The target is a probable nicotinate-nucleotide adenylyltransferase from an unclassified Helicobacter: MKLAIYGGSFDPPHIAHLQIIQTALENLEIDRLIVIVAYQNPFKKPCLFEANKRYEWMKQLNKNLAKVEVSDIEILQKKPIPSIESVLNIQNHFHPKKIFFILGEDNLISLPKWHRYNELKNLVEFVLIEREGYNQNDENQNLYKLSLPYLRYKISSTQIRQKLSLNELPEDLPDEIRAEVLQSYKEFY

The starting design is a 90-residue minibinder: MLSREEVLEYMYELFEAAGDNEELRRYIIIFFSIVMGDDSDNVYDLNDFLDFRDLAVKHEKLYKALRKFLKENGFDAMLEMLEEKYEEEQ

Computed backbone of the complex, before any changes:
Amino acid sequence: MKLAIYGGSFDPPHIAHLQIIQTALENLEIDRLIVIVAYQNPFKKPCLFEANKRYEWMKQLNKNLAKVEVSDIEILQKKPIPSIESVLNIQNHFHPKKIFFILGEDNLISLPKWHRYNELKNLVEFVLIEREGYNQNDENQNLYKLSLPYLRYKISSTQIRQKLSLNELPEDLPDEIRAEVLQSYKEFY
Amino acid sequence: MLSREEVLEYMYELFEAAGDNEELRRYIIIFFSIVMGDDSDNVYDLNDFLDFRDLAVKHEKLYKALRKFLKENGFDAMLEMLEEKYEEEQ
């Protein structure tokens, strides 16, 4: 079994998250993509939406993709988990032949200083999701590059949350969760 | 969100606390790049913090400066991780 891991806050989920998932499924030789929904990001303000709601929205959005498994492992522990611990949990649970670890460009410069990096790099093959102009990495490193056709415009959960606070309709919410996201937001205001 | 000016002021305090320790200074740079980062779905920032925390608790001036920053800016989860590690090292 070959796995990929994709972590995020998904606060709320949006179209670019779905594009990353689809791109990984189309371009990685994997039997399963594990989407880990973060309990909280300790470097940011608390999420606007409760972790269980973010988890259920990601499950709903991916319900028809047989290879996608949405995980609440951080939510169940009620704390953020360093990547080495998540990988070890997945290794013990699935016994995979290969693990692809998906990361963004913002992670590259600090990657060699990640907690227990030398162990992690021996357990996974890192996959960088890049916009336009990606070249396949053929160096002797555990770094793959995939072309992600990001939408012509930037989509972020921050912009969606800002539109909600201004009573504007965020167009980048997937249709399947739009009503529930709007209702959940109104319950707190 | 902290302004650029506020971040630079805190960075200066941490750099002074680290002195000329180049490894600590590199971790400080990474830490503040994360703090100033877009509120994206990048959830791997914990991986960057833990080794910095482990080093910071061994340097009393840096521990105090980092604790002050986290407390004053409401980073409760990181503050708890820092303080727990500091207590372990006592």
């Amino acid at each position: 079994m070959k796995l990929a891991i994709y972590g995020g806050s998904f606060d709320p989920p949006h179209i670019a998250h779905l594009q990353i998932i689809q791109t990984a499924l189309e371009n990685l030789e994997i039997d399963r993509l594990i989407v880990i929904v973060a309990y909280q990001n300790p470097f940011k303000k608390p999420c606007l939406f409760e972790a269980n709601k973010r988890y259920e929205w990601m499950k709903q959005l991916n319900k028809n993709l047989a290879k996608v498994e949405v995980s609440d492992i951080e939510i169940l522990q009620k704390k953020p988990i360093p990547s080495i611990e998540s990988v070890l949990n997945i290794q013990n649970h699935f016994h995979p032949k290969k693990i692809f670890f998906i990361l963004g460009e913002d992670n590259l410069i600090s990657l060699p200083k990640w907690h227990r990096y030398n162990e992690l790099k021996n357990l996974v093959e890192f996959v960088l999701i890049e916009r336009e102009g990606y070249n396949q990495n053929d160096e002797n490193q555990n770094l793959y590059k995939l072309s992600l056709p990001y939408l012509r415009y930037k989509i972020s959960s921050t912009q969606i949350r800002q539109k909600l606070s201004l009573n504007e309709l965020p167009e980048d919410l997937p249709d399947e969760i739009r009503a529930e996201v709007l209702q959940s937001y109104k319950e707190f205001y | 969100m902290l302004s650029r000016e506020e971040v630079l002021e805190y960075m200066y305090e941490l750099f002074e606390a680290a002195g000329d320790n180049e490894e600590l200074r590199r971790y400080i740079i990474i830490f503040f790049s994360i703090v100033m980062g877009d509120d994206s779905d990048n959830v791997y920032d914990l991986n960057d913090f833990l080794d910095f925390r482990d080093l910071a608790v061994k340097h009393e001036k840096l521990y105090k400066a980092l604790r002050k920053f986290l407390k004053e800016n409401g980073f409760d989860a990181m503050l708890e991780m820092l303080e727990e590690k500091y207590e372990e090292e006592q």

The binder's third helix lies against target residues G7 to S9, P80 to S83, W114 and H115. Its second helix meets target S110 and K113, and several binder side chains gather around target F43. All structures and outcomes here are computed rather than measured, so real binding may differ. Each step mutates the incumbent, the best design so far, and is compared with it.

## Step 1: R26H and I34A

What do R26H and I34A do in helix 2? Together they are predicted to destabilize the complex greatly. Binder R26 rests against the like-charged target K113, while binder I34 covers target F43. Alanine offers less hydrophobic surface, but the variant has no reliable pose to confirm this explanation.

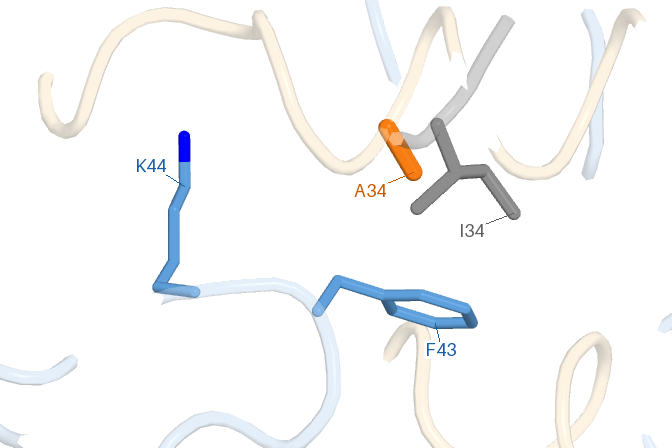
I34A near target F43 and K44, with the old side chain gray, the new one orange and target residues blue. Each close-up shows one of several predicted models, with close polar atoms joined by dashes; the text goes by what most predictions agree on, which may be fewer bonds.

## Step 2: D38G and N47G

How do two glycines, D38G and N47G, fare? A large destabilization is predicted. Binder loop residue D38 only grazes target T158, but N47 in helix 3 hydrogen-bonds to target S83 and lies against W114. Glycine cannot supply those side-chain contacts and may also loosen the helix.

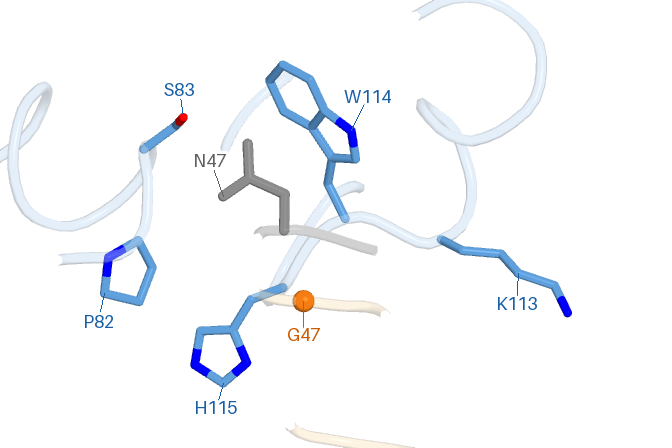
N47G beside target S83, W114 and H115.

## Step 3: V43F and F49I

What follows from V43F and F49I in helix 3? The predicted complex is far less stable. Binder V43 fits against target G7, G8, S9 and A38, and binder F49 touches target F43. Crowding at the first site or a lost aromatic contact at the second could be responsible.

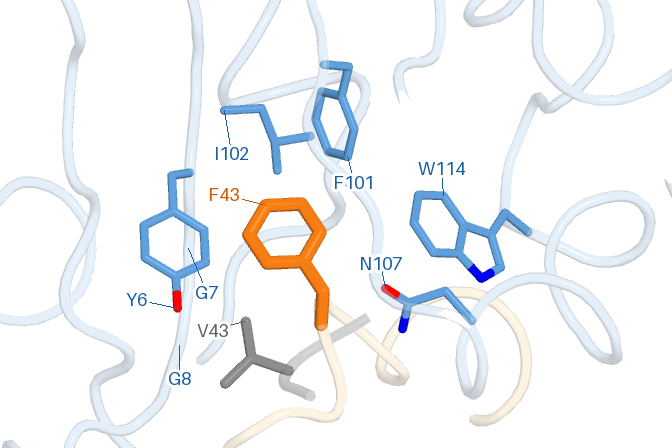
V43F among target G7, G8, F101 and W114.

## Step 4: Y27H and N42S

Does Y27H with N42S change the picture? The pair is predicted to destabilize the complex severely. Binder Y27 leans on target K113, and binder loop residue N42 hydrogen-bonds to target N107. The shorter replacements may not reach these partners, though their placement is uncertain.

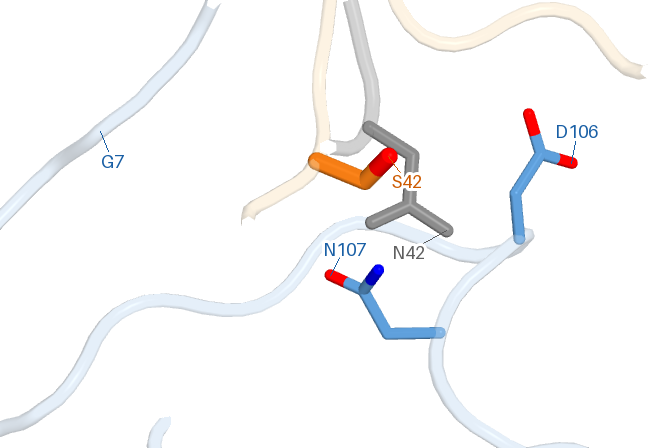
N42S near target G7, D106 and N107.

## Step 5: I30M and F75Y

What about I30M with F75Y? Predicted stability falls. Binder I30 in helix 2 meets target S110 and K113, while binder loop residue F75 contacts target F43. Methionine adds flexibility and tyrosine a polar hydroxyl, either of which might disturb the packing.

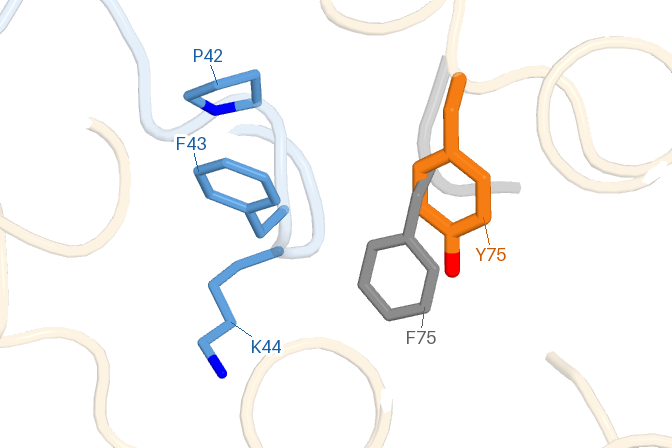
F75Y beside target P42, F43 and K44.

## Step 6: Y27E

What does Y27E do alone? It is predicted to destabilize the complex sharply, leaving no dependable pose. Glutamate could in principle pair with target K113, but the result suggests that tyrosine's broad ring against the lysine is worth more than an opposite charge.

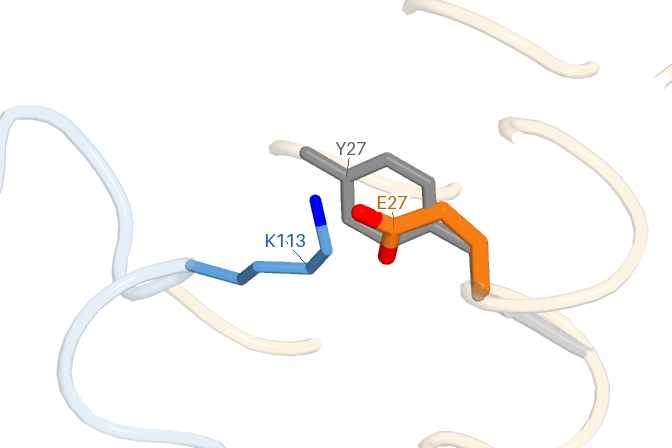
Y27E, laid onto the earlier design's pose, beside target K113.

## Step 7: D39W

How does the loop mutation D39W fare? The modelled complex becomes less stable. Binder D39 only brushes target K44 and T158, whereas tryptophan lies against target F43 and K44 and makes a backbone hydrogen bond to the latter. Binder R26 loses its contact with target K113, but the contacts do not clearly explain the decline.

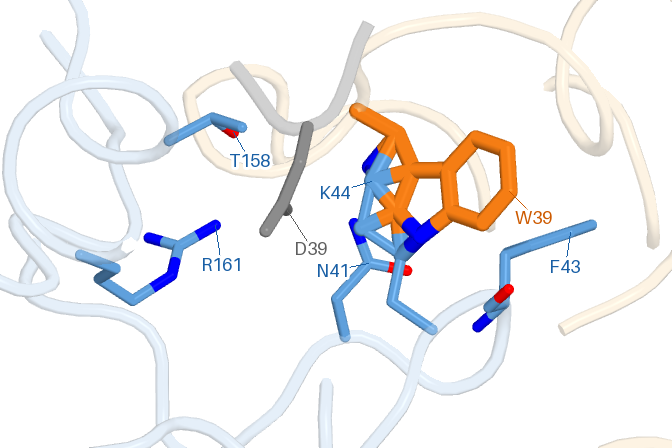
D39W near target F43, K44 and T158.

## Step 8: I34S and M81V

What happens when I34S accompanies M81V? Strong destabilization is predicted. Binder M81 in helix 5 scarcely reaches target P80, so losing the hydrophobic contact between binder I34 and target F43 seems the likelier cause, although neither mutation is tested alone.

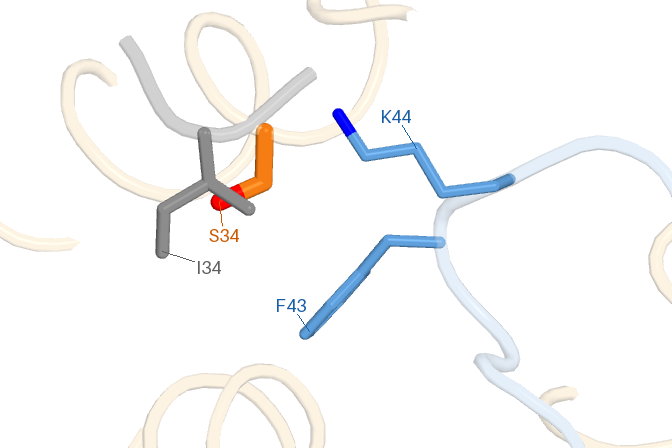
I34S next to target F43 and K44.

## Step 9: G37N and Y44R

Where do G37N and Y44R leave the complex? It is predicted to be much less stable. Binder loop residue G37 skims target K44. Binder Y44 in helix 3 hydrogen-bonds to the backbone of target G7 and I102 and nestles against F101 and W114, an aromatic setting that probably suits a charged arginine poorly.

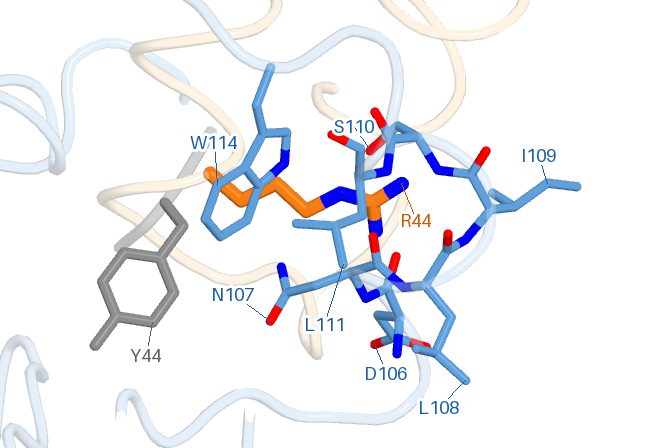
Y44R, overlaid on the earlier design's pose, near target D106, N107 and W114.

## Step 10: D51I

What is the effect of D51I in helix 3? It is predicted to destabilize the complex substantially. Binder D51 hydrogen-bonds to target H115, which isoleucine's side chain cannot do. No trustworthy pose emerges, but the position may prefer a polar group.

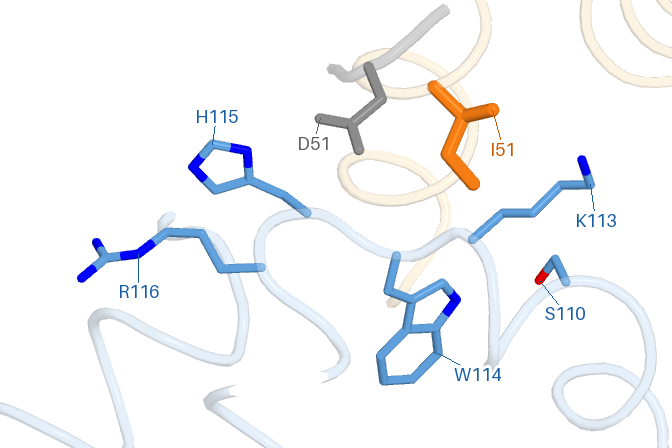
D51I beside target K113, W114 and H115.

## Step 11: I34M and V43Q

How do I34M and V43Q compare with the incumbent? Predicted stability drops steeply. Methionine changes the shape that binder position 34 presents to target F43, and glutamine brings a longer, polar side chain to valine's site by target G7 to S9. Either may fit badly.

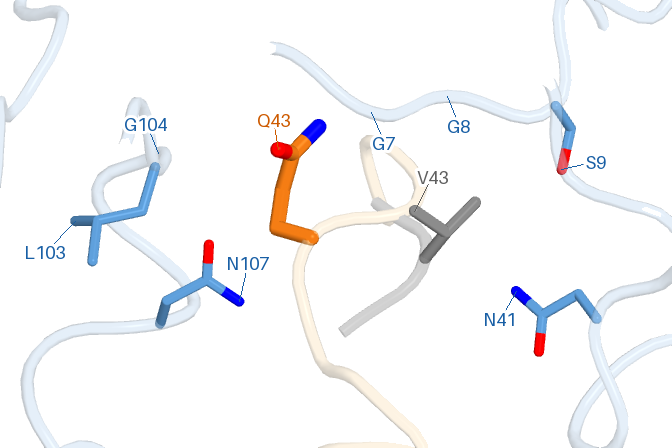
V43Q, placed on the earlier design's pose, near target G7, G8 and S9.

## Step 12: G37D and D51Q

What comes of G37D with D51Q? The pair is predicted to stabilize the complex greatly, and both mutations enter the incumbent. Binder D37 makes a backbone hydrogen bond to target K44, which glycine hardly touches. Binder Q51 trades the hydrogen bond to target H115 for packing across K113, W114 and H115. Elsewhere, binder Y27 gains a hydrogen bond to the backbone of target K113, binder D38 and D39 engage target K45, and binder D41 leaves target H17.

Glutamine's reach and polar tip may explain the contrast with isoleucine, but the gain cannot be assigned to one mutation.

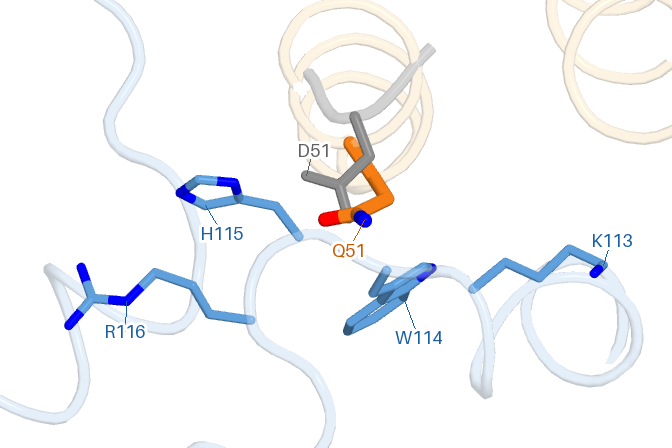
D51Q with target K113, W114, H115 and R116.

## Step 13: R53M

Does R53M in helix 3 matter? Yes, it is predicted to destabilize the complex heavily. Binder R53 only grazes target H115, and methionine keeps no consistent target contact. Binder D38 and D39 lose their hold on target K45, while new contacts appear, including a salt bridge from binder D37 to target K44. These mixed changes leave the size of the loss unexplained.

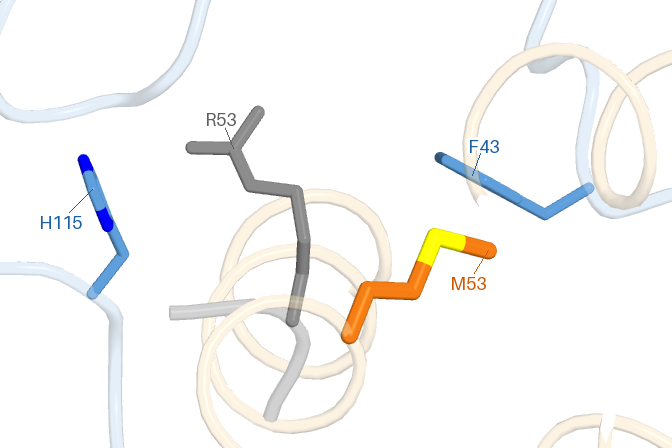
R53M with target F43 and H115.

## Step 14: D45Q

What does D45Q bring to helix 3? Predicted stability is about the same, and the incumbent stays. Binder D45 has a hydrogen bond to target N41, a salt bridge with K44 and packing against F43. Glutamine keeps only the packing, which suggests that those polar contacts add little overall.

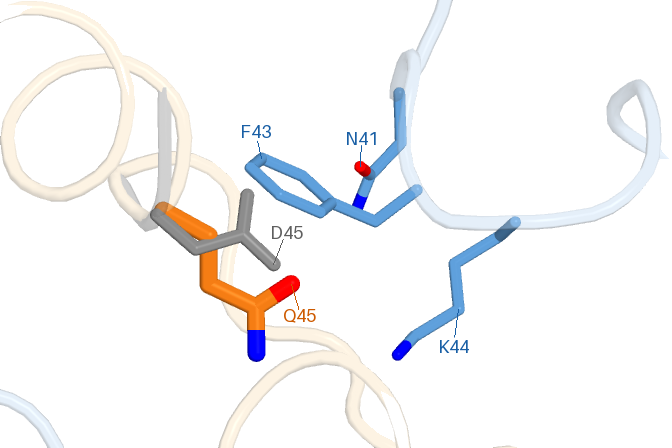
D45Q beside target N41, F43 and K44.

## Step 15: D48F

How does the design respond to D48F in helix 3? The mutation is predicted to stabilize the complex and is carried forward. Aspartate's hydrogen bond to target S110 gives way to a ring lying against S110 and K113. Binder F31 and V35 also gain contact with target F43, although binder Y27 loses its hydrogen bond and binder D38 and D39 release target K45. Burying more nonpolar surface plausibly outweighs those losses.

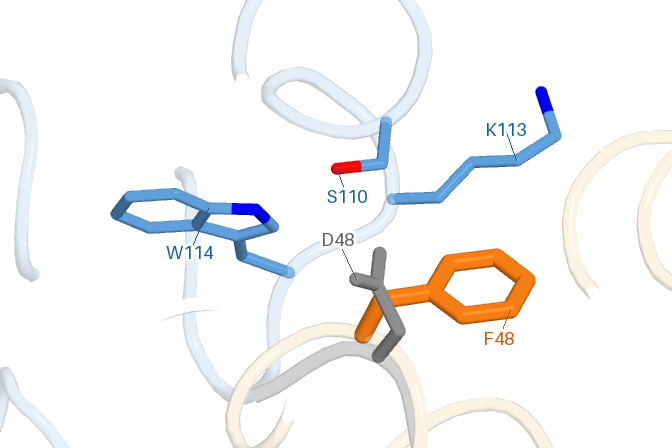
D48F beside target S110, K113 and W114.

## Step 16: V43L and N47F

What if V43L and N47F come together? A major destabilization is predicted, with no reliable pose. Leucine may crowd the site formed by target G7 to S9 and A38, and phenylalanine cannot reproduce binder N47's hydrogen bonds to the side chain and backbone of target S83.

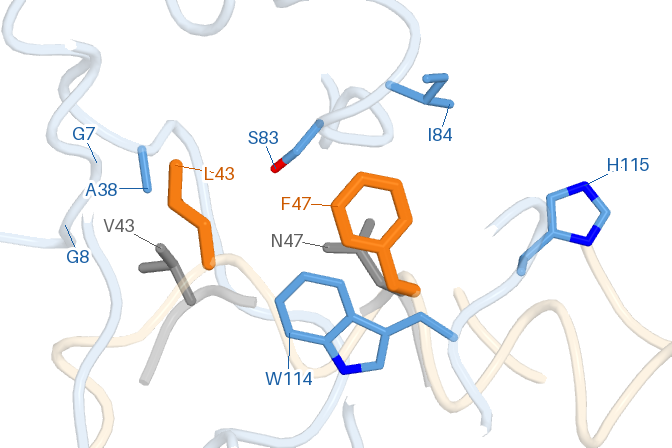
N47F and V43L among target G7, G8, A38, S83 and W114.

## Step 17: N42K and L46F

How does N42K with L46F turn out? The predicted complex is about as stable as before, so neither mutation is kept. Binder K42 rests against target F43 and K44, replacing asparagine's hydrogen bonds to target N41 and N107. Binder F46 keeps leucine's contacts with target P42 and P80 to P82. New hydrogen bonds from binder S40 and D41 may offset reduced packing by binder V43.

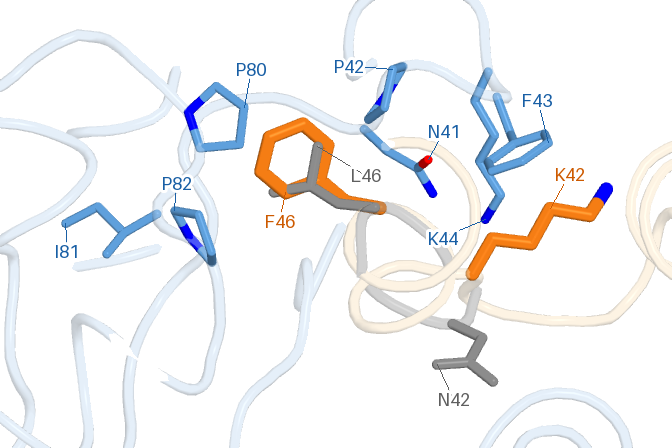
L46F and N42K near target P42, F43, K44 and P80 to P82.

## What this target wants

The best-ranked design carries G37D, D48F and D51Q, and its confidently modelled complex is predicted to be far more stable than the starting one: MLSREEVLEYMYELFEAAGDNEELRRYIIIFFSIVMDDDSDNVYDLNFFLQFRDLAVKHEKLYKALRKFLKENGFDAMLEMLEEKYEEEQ

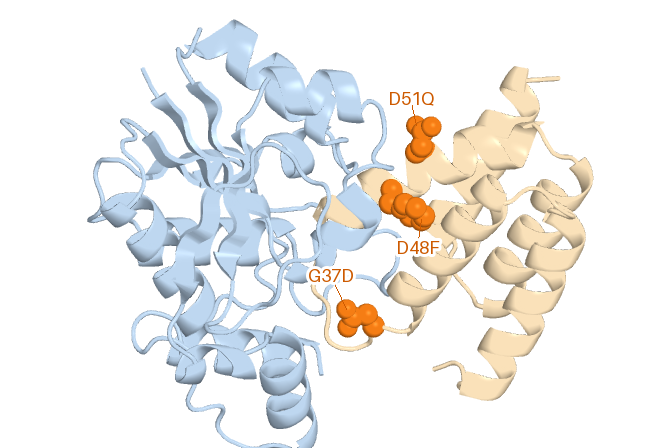
The whole final complex, with the target pale blue, the binder pale orange and the side chains that differ from the start as orange spheres.

The predictions favor an interface centered on binder helix 3: a compact V43 against target G7 to S9, an aromatic Y44 against target F101 and W114, and an N47 amide bonded to target S83. They also favor phenylalanine at binder position 48, against target S110 and K113, and glutamine at binder 51 together with aspartate at 37.

Around that core, the preferred design keeps binder Y27 and I30 against target K113, and binder L46 and L50 against target P82. Hydrophobic binder residues F31, I34, V35, F49, F75 and M78 surround target F43. Binder position 45 tolerates glutamine, and N42K with L46F is tolerated as a pair.

The predictions disfavor Y27E, D39W, D51I and R53M individually. They also argue against enlarging binder V43, shrinking I34, or replacing Y44 or N47, though that evidence comes only from paired mutations.